Engineer: The target is an acylphosphatase from Desulfovibrionaceae: MIRSYHCVVTGKVQGVFFRAWVSDQAAALKLGGWTRNLDEGKVEVLMQGDETNIAEMRTRLLVGPPLSQVKDLKCEWIDYDTEHKAFEIR

The starting binder is a nanobody: EVQLVESGGGVVQPGGSLRLSCAASGFFFSRYGMYWYRQAAGIERELIAAITARGLLLYVDSVKGRFTISRDNSENTMYLQMNSLRAEDTGLYYCARDPPFDSPIIEGILAYFSWGQGTLVTVSS

Computed backbone of the complex, before any changes:
Amino acid sequence: MIRSYHCVVTGKVQGVFFRAWVSDQAAALKLGGWTRNLDEGKVEVLMQGDETNIAEMRTRLLVGPPLSQVKDLKCEWIDYDTEHKAFEIR
Amino acid sequence: EVQLVESGGGVVQPGGSLRLSCAASGFFFSRYGMYWYRQAAGIERELIAAITARGLLLYVDSVKGRFTISRDNSENTMYLQMNSLRAEDTGLYYCARDPPFDSPIIEGILAYFSWGQGTLVTVSS
Repeated sequence: MIRSYHCVVTGKVQGVFFRAWVSDQAAALKLGGWTRNLDEGKVEVLMQGDETNIAEMRTRLLVGPPLSQVKDLKCEWIDYDTEHKAFEIR
Repeated sequence: EVQLVESGGGVVQPGGSLRLSCAASGFFFSRYGMYWYRQAAGIERELIAAITARGLLLYVDSVKGRFTISRDNSENTMYLQMNSLRAEDTGLYYCARDPPFDSPIIEGILAYFSWGQGTLVTVSS
């Protein structure tokens, strides 16, 4: 049984290479999962891996890549998820 | 109880420097990411810099090259060195601590931060 950490990122986060940046950070932190754009200009990030690395990623998400303006995060654990060995952009 | 106390604010001329401190107590300082936010009048709080528990330094674009965040875990203190200050840097500067990782963050992460009271920085033109 795999847990995922699921975050929704709000702010100026689309059209700024946010998902590509998230993928790079997740790979550096050895996290599996995925990221995608949502309606209303939001970005969704789902992460699996070492909890210390997920906490690190959460802090990085608040800063975001150059040209982004992250306003807030909403995050929660999801139980009973499919394993994600790699990190993909959807 | 978690306490965060900012100090070091004041009035400076454009181009000047200030060093802010955030004294922390009531928790294991080295285990938490720490943040500086600022709030100008009539504007929502904005993140300006973060330092993770592992010591990674992160800055927003508007302060890169001018501000330096640091922490001293032996003194339970975070710092913000602000150089080349501009009028738009005027505001209340808050330090903040991450919520515990196990905390659900349903209403947005800022609602779960521990916050200091703020220290005022005024850059007079």

How does it sit?

Analyst: Mostly along the target helix spanning Glu51 to Val63, numbering each chain sequentially rather than by an antibody scheme. CDR2 and framework Leu47 lie against that helix, while CDR3 also reaches the strand carrying target Leu73 and Cys75. All structures and binding changes here are computed, not measured.

Engineer: Binder Tyr35, in CDR1, hydrogen-bonds to target Thr59 and rests against it and Leu62. How is binding affected by Tyr35 to Ser?

Analyst: Positively, in the prediction, so this candidate becomes the parent sequence, the base for edits until something outranks it. Serine makes no lasting target contact, which suggests the ring costs more in crowding than its contacts repay.

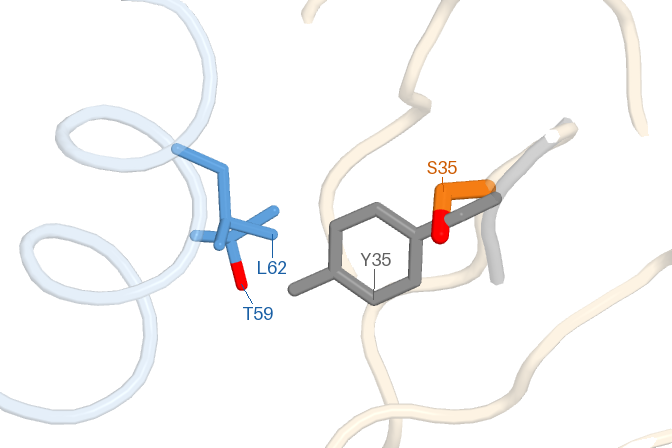
Tyr35 to Ser beside target Thr59 and Leu62, with the old side chain gray, the new orange and target residues blue. These views use one predicted model apiece and draw its polar contacts as dashes; the description keeps to bonds found in a majority of the models.

Engineer: Binder Leu58, in CDR2, lies against target Arg60 and Val63. Would Leu58 to Val bind any differently?

Analyst: Yes, far more weakly, as modelled. Valine keeps Val63 but loses Arg60, probably being too short to span both.

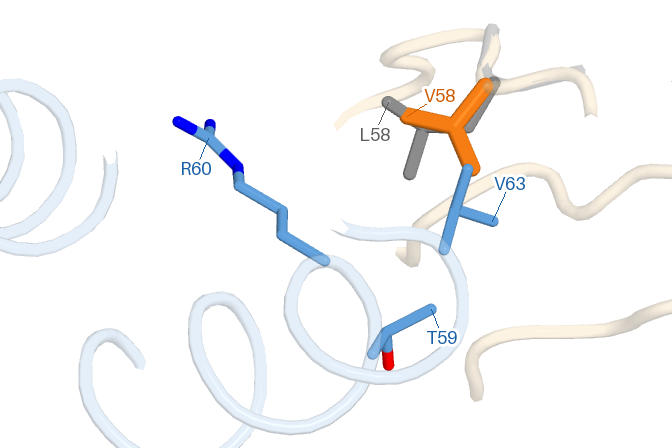
Leu58 to Val, with target Thr59, Arg60 and Val63.

Engineer: In the parent sequence, CDR3's Phe101 touches target Glu51, and its backbone hydrogen-bonds to Trp77. Where does Phe101 to Leu land?

Analyst: Above the parent sequence in predicted binding, and it carries forward. Leucine keeps the backbone bond and nestles among target Tyr5, Glu51, Ile54, Ala55 and Trp77. It may fit this largely hydrophobic patch more easily than a rigid ring.

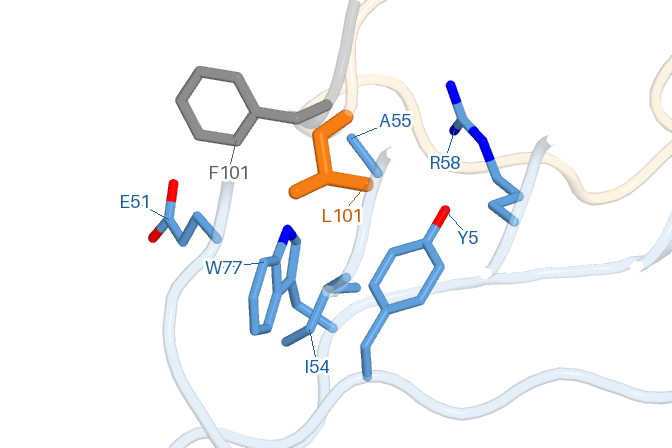
Phe101 to Leu, with target Tyr5, Glu51, Ile54, Ala55 and Trp77.

Engineer: Binder Ser35 has no stable partner on the target. What does reverting it, Ser35 to Tyr, do to binding?

Analyst: The predicted effect is negative, so serine stays. Tyrosine regains its contacts with target Thr59 and Leu62, binder Leu58 meets target Thr59, and binder Asp98 forms a salt bridge with target Arg58. Those gains don't explain the drop, but serine is favored with either residue at binder position 101.

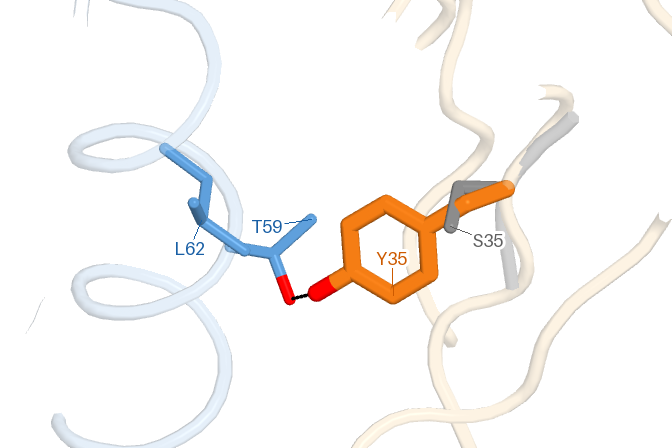
Ser35 to Tyr, with target Thr59 and Leu62.

Engineer: CDR3's Ile105 touches target Arg58 and Cys75, pairing backbones with the latter. Would Ile105 to Gln change binding strength?

Analyst: No, essentially no change is predicted, so isoleucine stays. Glutamine trades the Arg58 contact for a hydrogen bond to target Tyr5 and keeps both interactions with Cys75. The backbone pairing may matter more than the side chain.

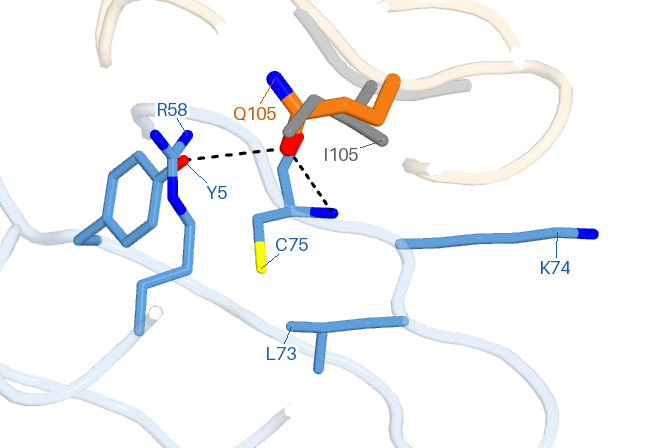
Ile105 to Gln, with target Tyr5, Arg58 and Cys75.

Engineer: Binder Leu58 spans target Arg60 and Val63. Where does Leu58 to Ile rank?

Analyst: Below the parent sequence, by prediction. Isoleucine reaches both residues, so lost partners don't explain it. Like valine, it branches next to the backbone, a shape that may fit this surface less well.

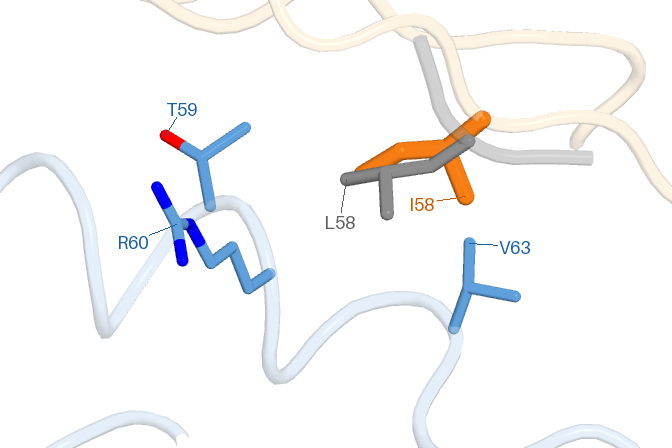
Leu58 to Ile, with target Thr59, Arg60 and Val63.

Engineer: CDR3's Gly108 just grazes target Asp72, Leu73 and Lys74. How does Gly108 to Thr affect binding?

Analyst: Negatively, as computed. Threonine hydrogen-bonds to Asp72 and binder Ile105 gains contact with Lys74, but binder Ile109 loses its backbone bond to Asp72. Adding a side chain may shift how the loop meets the strand.

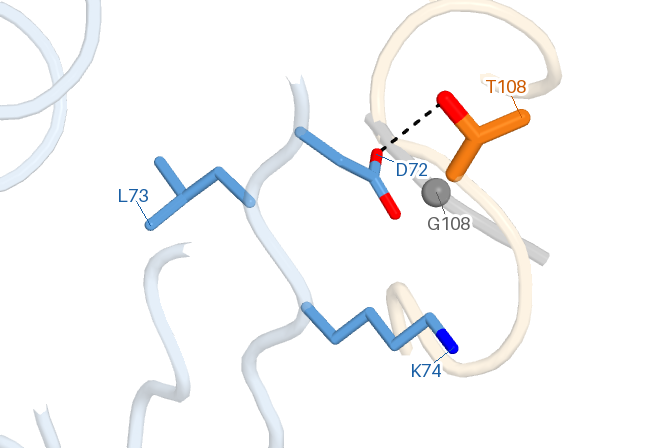
Gly108 to Thr, with target Asp72, Leu73 and Lys74.

Engineer: CDR2's Ala50 only brushes target Thr59 and Val63. Would Ala50 to Arg hold the target differently?

Analyst: Yes, much more weakly, the prediction says. Arginine presses against target Thr59, Leu62 and Val63, while binder Leu47 loses Leu62 and Val63, and binder Leu58 loses Arg60. A long, charged side chain seems to displace better-suited hydrophobic neighbors.

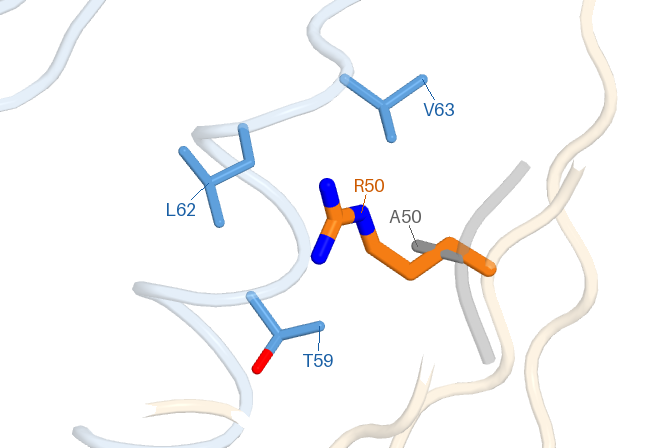
Ala50 to Arg, with target Thr59, Leu62 and Val63.

Engineer: Binder Leu101 sits among target Tyr5, Glu51, Ile54, Ala55 and Trp77. Where does Leu101 to Asp land?

Analyst: Far below the parent sequence in the prediction. No reliable bound arrangement emerges, so its contacts are unknown. Burying a negative charge in a greasy patch beside Glu51 is probably costly.

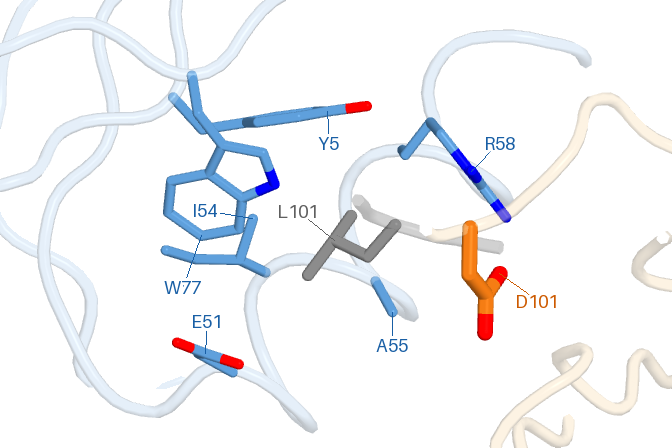
Leu101 to Asp, with target Tyr5, Glu51, Ile54, Ala55 and Trp77.

Engineer: CDR2's Leu57 makes no persistent target contact. How is binding affected by Leu57 to Pro?

Analyst: Positively, as modelled, and proline joins the parent sequence. It has no lasting contact either, but binder Arg54 gains a salt bridge with target Glu56. Proline restricts the backbone and may hold the loop in a shape that favors this pairing.

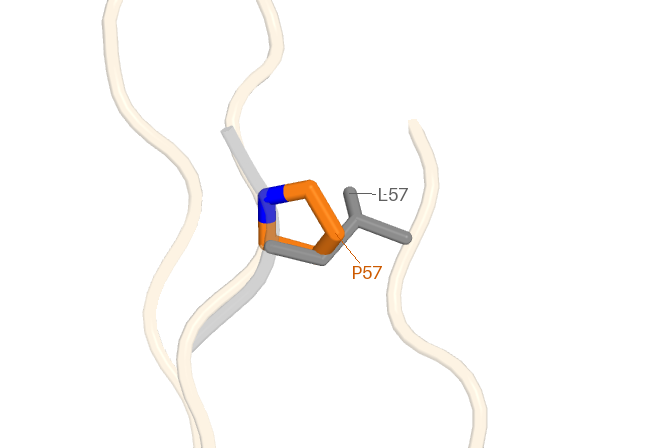
Leu57 to Pro, with no target residue close enough to draw.

Engineer: CDR2's Tyr59 skims target Val63. Would Tyr59 to Phe bind any differently?

Analyst: No, predicted binding is about the same, and tyrosine stays. Phenylalanine skims Val63 too, so the hydroxyl appears to contribute little.

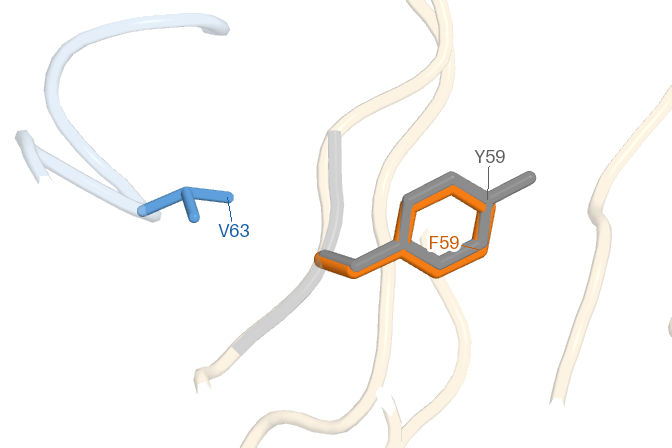
Tyr59 to Phe, with target Val63.

Engineer: Binder Ile105 rests on target Arg58 and Cys75. Where does Ile105 to Leu stand against the parent sequence?

Analyst: On par, as computed, so it isn't adopted. Leucine keeps both contacts and the backbone bond to Cys75. As with glutamine, preserving that bond may be enough.

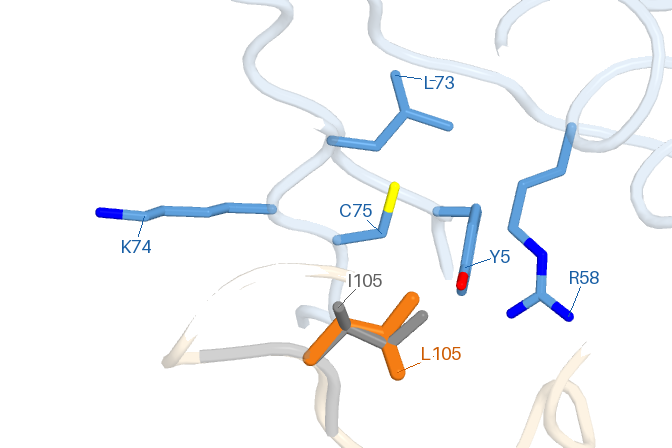
Ile105 to Leu, with target Tyr5, Arg58 and Cys75.

Engineer: CDR3's Ile106 has only glancing contact with target Lys74. How does Ile106 to Thr affect binding?

Analyst: It doesn't, really, in the prediction, and isoleucine remains. Threonine is just as peripheral, which probably explains why added polarity matters little.

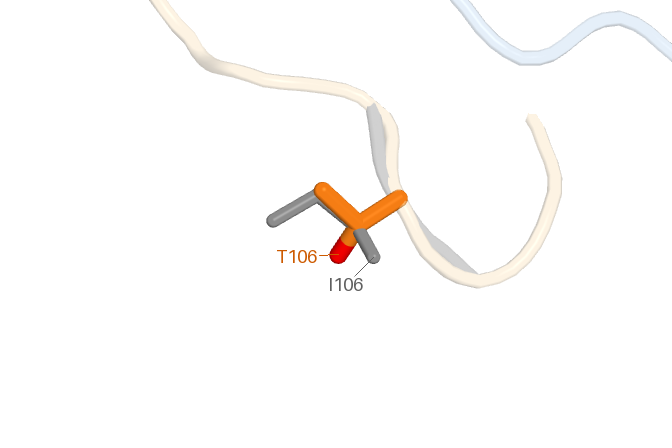
Ile106 to Thr, with no target residue within drawing range.

Engineer: CDR3's Pro100 lightly touches target Arg58. Would Pro100 to Leu alter binding?

Analyst: Yes, it is expected to bind far more weakly. The candidate can't be placed on the target with confidence. With so little direct contact to lose, proline's likely job is shaping CDR3, though leucine's bulk could also interfere.

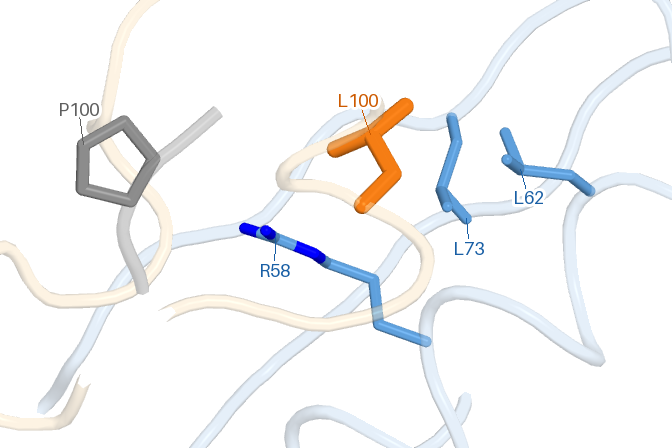
Pro100 to Leu laid onto the parent sequence's pose, with target Arg58, Leu62 and Leu73.

Engineer: CDR2's Thr52 hydrogen-bonds to target Glu56 and lies against it and Thr59. Where does Thr52 to Phe land?

Analyst: Far below the parent sequence, as modelled. The ring touches Glu56, Thr59 and Arg60 but cannot make the hydrogen bond. Binder Arg54 loses its packing against Glu56, binder Leu56 loses Arg60, and binder Asp61 loses its bond to the target Leu67 backbone. The bulk plausibly pries this side of the interface apart.

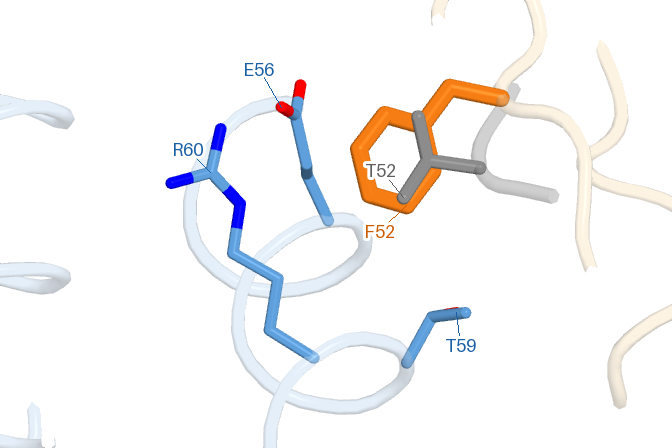
Thr52 to Phe, with target Glu56, Thr59 and Arg60.

Engineer: Binder Leu101 covers target Tyr5, Glu51, Ile54, Ala55 and Trp77. How is binding affected by Leu101 to Ile?

Analyst: Hardly at all, by prediction, so leucine stays. Isoleucine's side chain gives up Glu51 and Trp77 and picks up target Arg58, while the backbone bond to Trp77 holds. The patch seems to accept either medium-sized aliphatic residue.

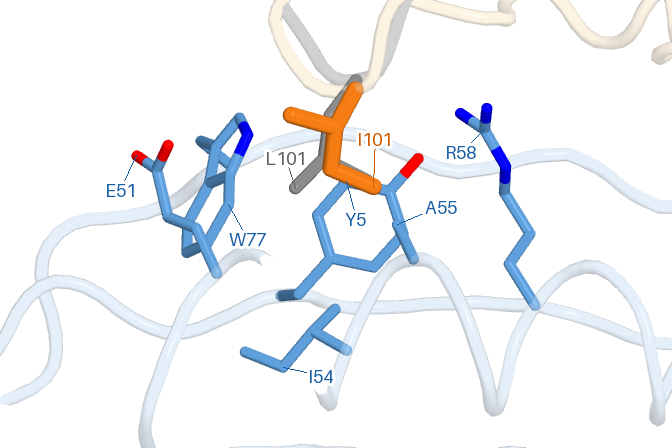
Leu101 to Ile, with target Tyr5, Glu51, Ile54, Ala55, Arg58 and Trp77.

Engineer: CDR3's Pro99 leans on target Arg58 and hydrogen-bonds to it through its own backbone. Would Pro99 to Asp bind differently?

Analyst: Yes, more weakly, as computed. Aspartate keeps that bond but loses the packing, and forms no salt bridge. Binder Ile105 comes away from target Cys75, and binder Ile109 loses its backbone pairing with target Leu73. Proline probably helps align the loop with that strand.

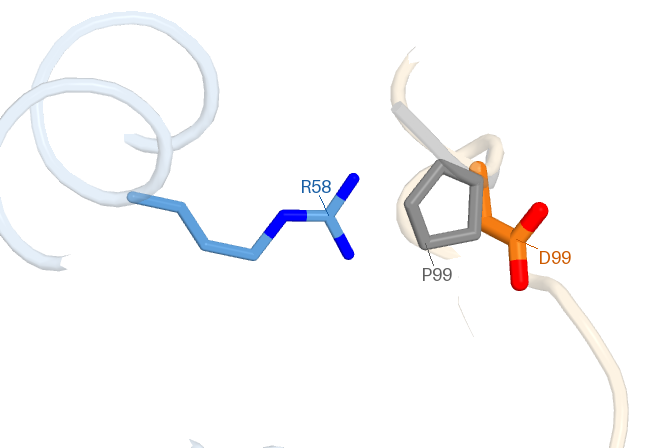
Pro99 to Asp, with target Arg58.

Engineer: CDR3's Pro104 scarcely meets target Cys75. Where does Pro104 to Arg rank?

Analyst: Level with the parent sequence in predicted binding, so proline stays. Arginine forms a salt bridge with target Glu76, but competition from water and lost flexibility may cancel the benefit.

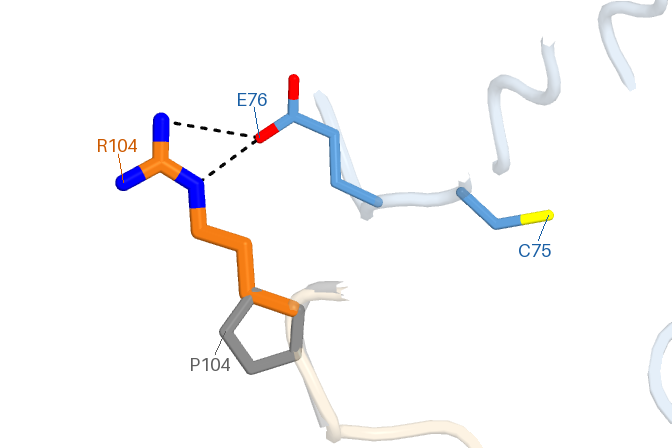
Pro104 to Arg, with target Cys75 and Glu76.

Engineer: CDR2's Ile51 makes marginal contact with target Thr59. How does Ile51 to Val affect binding?

Analyst: No real effect is predicted, and it isn't kept. Valine's contact is equally faint, so the trimmed carbon probably does little at the interface.

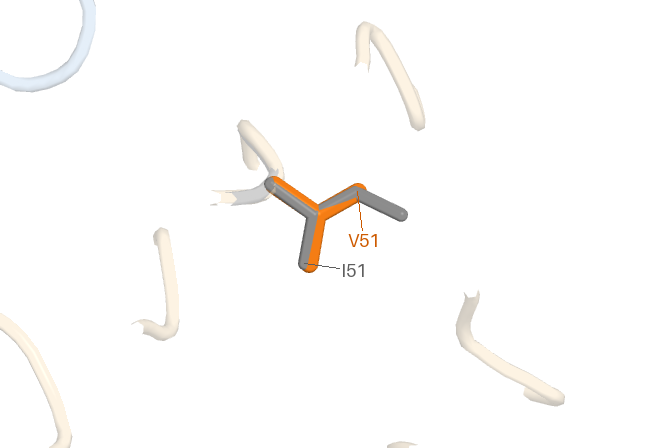
Ile51 to Val, with no target residue near enough to show.

Engineer: Which design ranks highest overall?

Analyst: The one carrying Tyr35 to Ser, Leu57 to Pro and Phe101 to Leu. It is predicted to bind far better than the start, with a confidently modelled interface.

Its sequence is: EVQLVESGGGVVQPGGSLRLSCAASGFFFSRYGMSWYRQAAGIERELIAAITARGLPLYVDSVKGRFTISRDNSENTMYLQMNSLRAEDTGLYYCARDPPLDSPIIEGILAYFSWGQGTLVTVSS

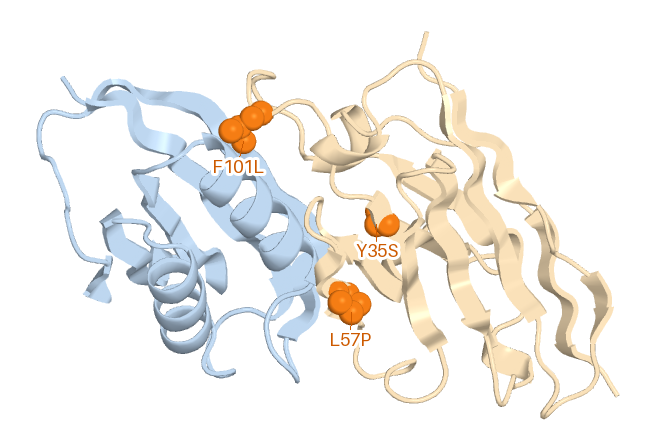
The final complex, target pale blue and binder pale orange, with the changed side chains Ser35, Pro57 and Leu101 as orange spheres.

Engineer: What does this target want from a binder?

Analyst: The predictions favor hydrophobic cover at both ends of the helix. That means leucine or isoleucine at binder 101, against target Tyr5, Ile54 and Ala55, and leucine at binder 58, across target Arg60 and Val63. Binder Leu47, Ile109 and Phe113 gather around target Leu62.

Between those patches they favor polar partners, with binder Thr52 and Arg54 engaging target Glu56. Along the strand, binder 105 and 109 pair backbones with target Cys75 and Leu73, and 105 accepts isoleucine, leucine or glutamine. Prolines are preferred at binder 57, 99 and 100, probably for loop shape, and small residues at 35, 50 and 108.

They disfavor aspartate at binder 99 or 101, bulky replacements at 50, 52 or 100, and valine or isoleucine at 58. An added contact is no guarantee of better predicted binding, especially when neighbors lose theirs.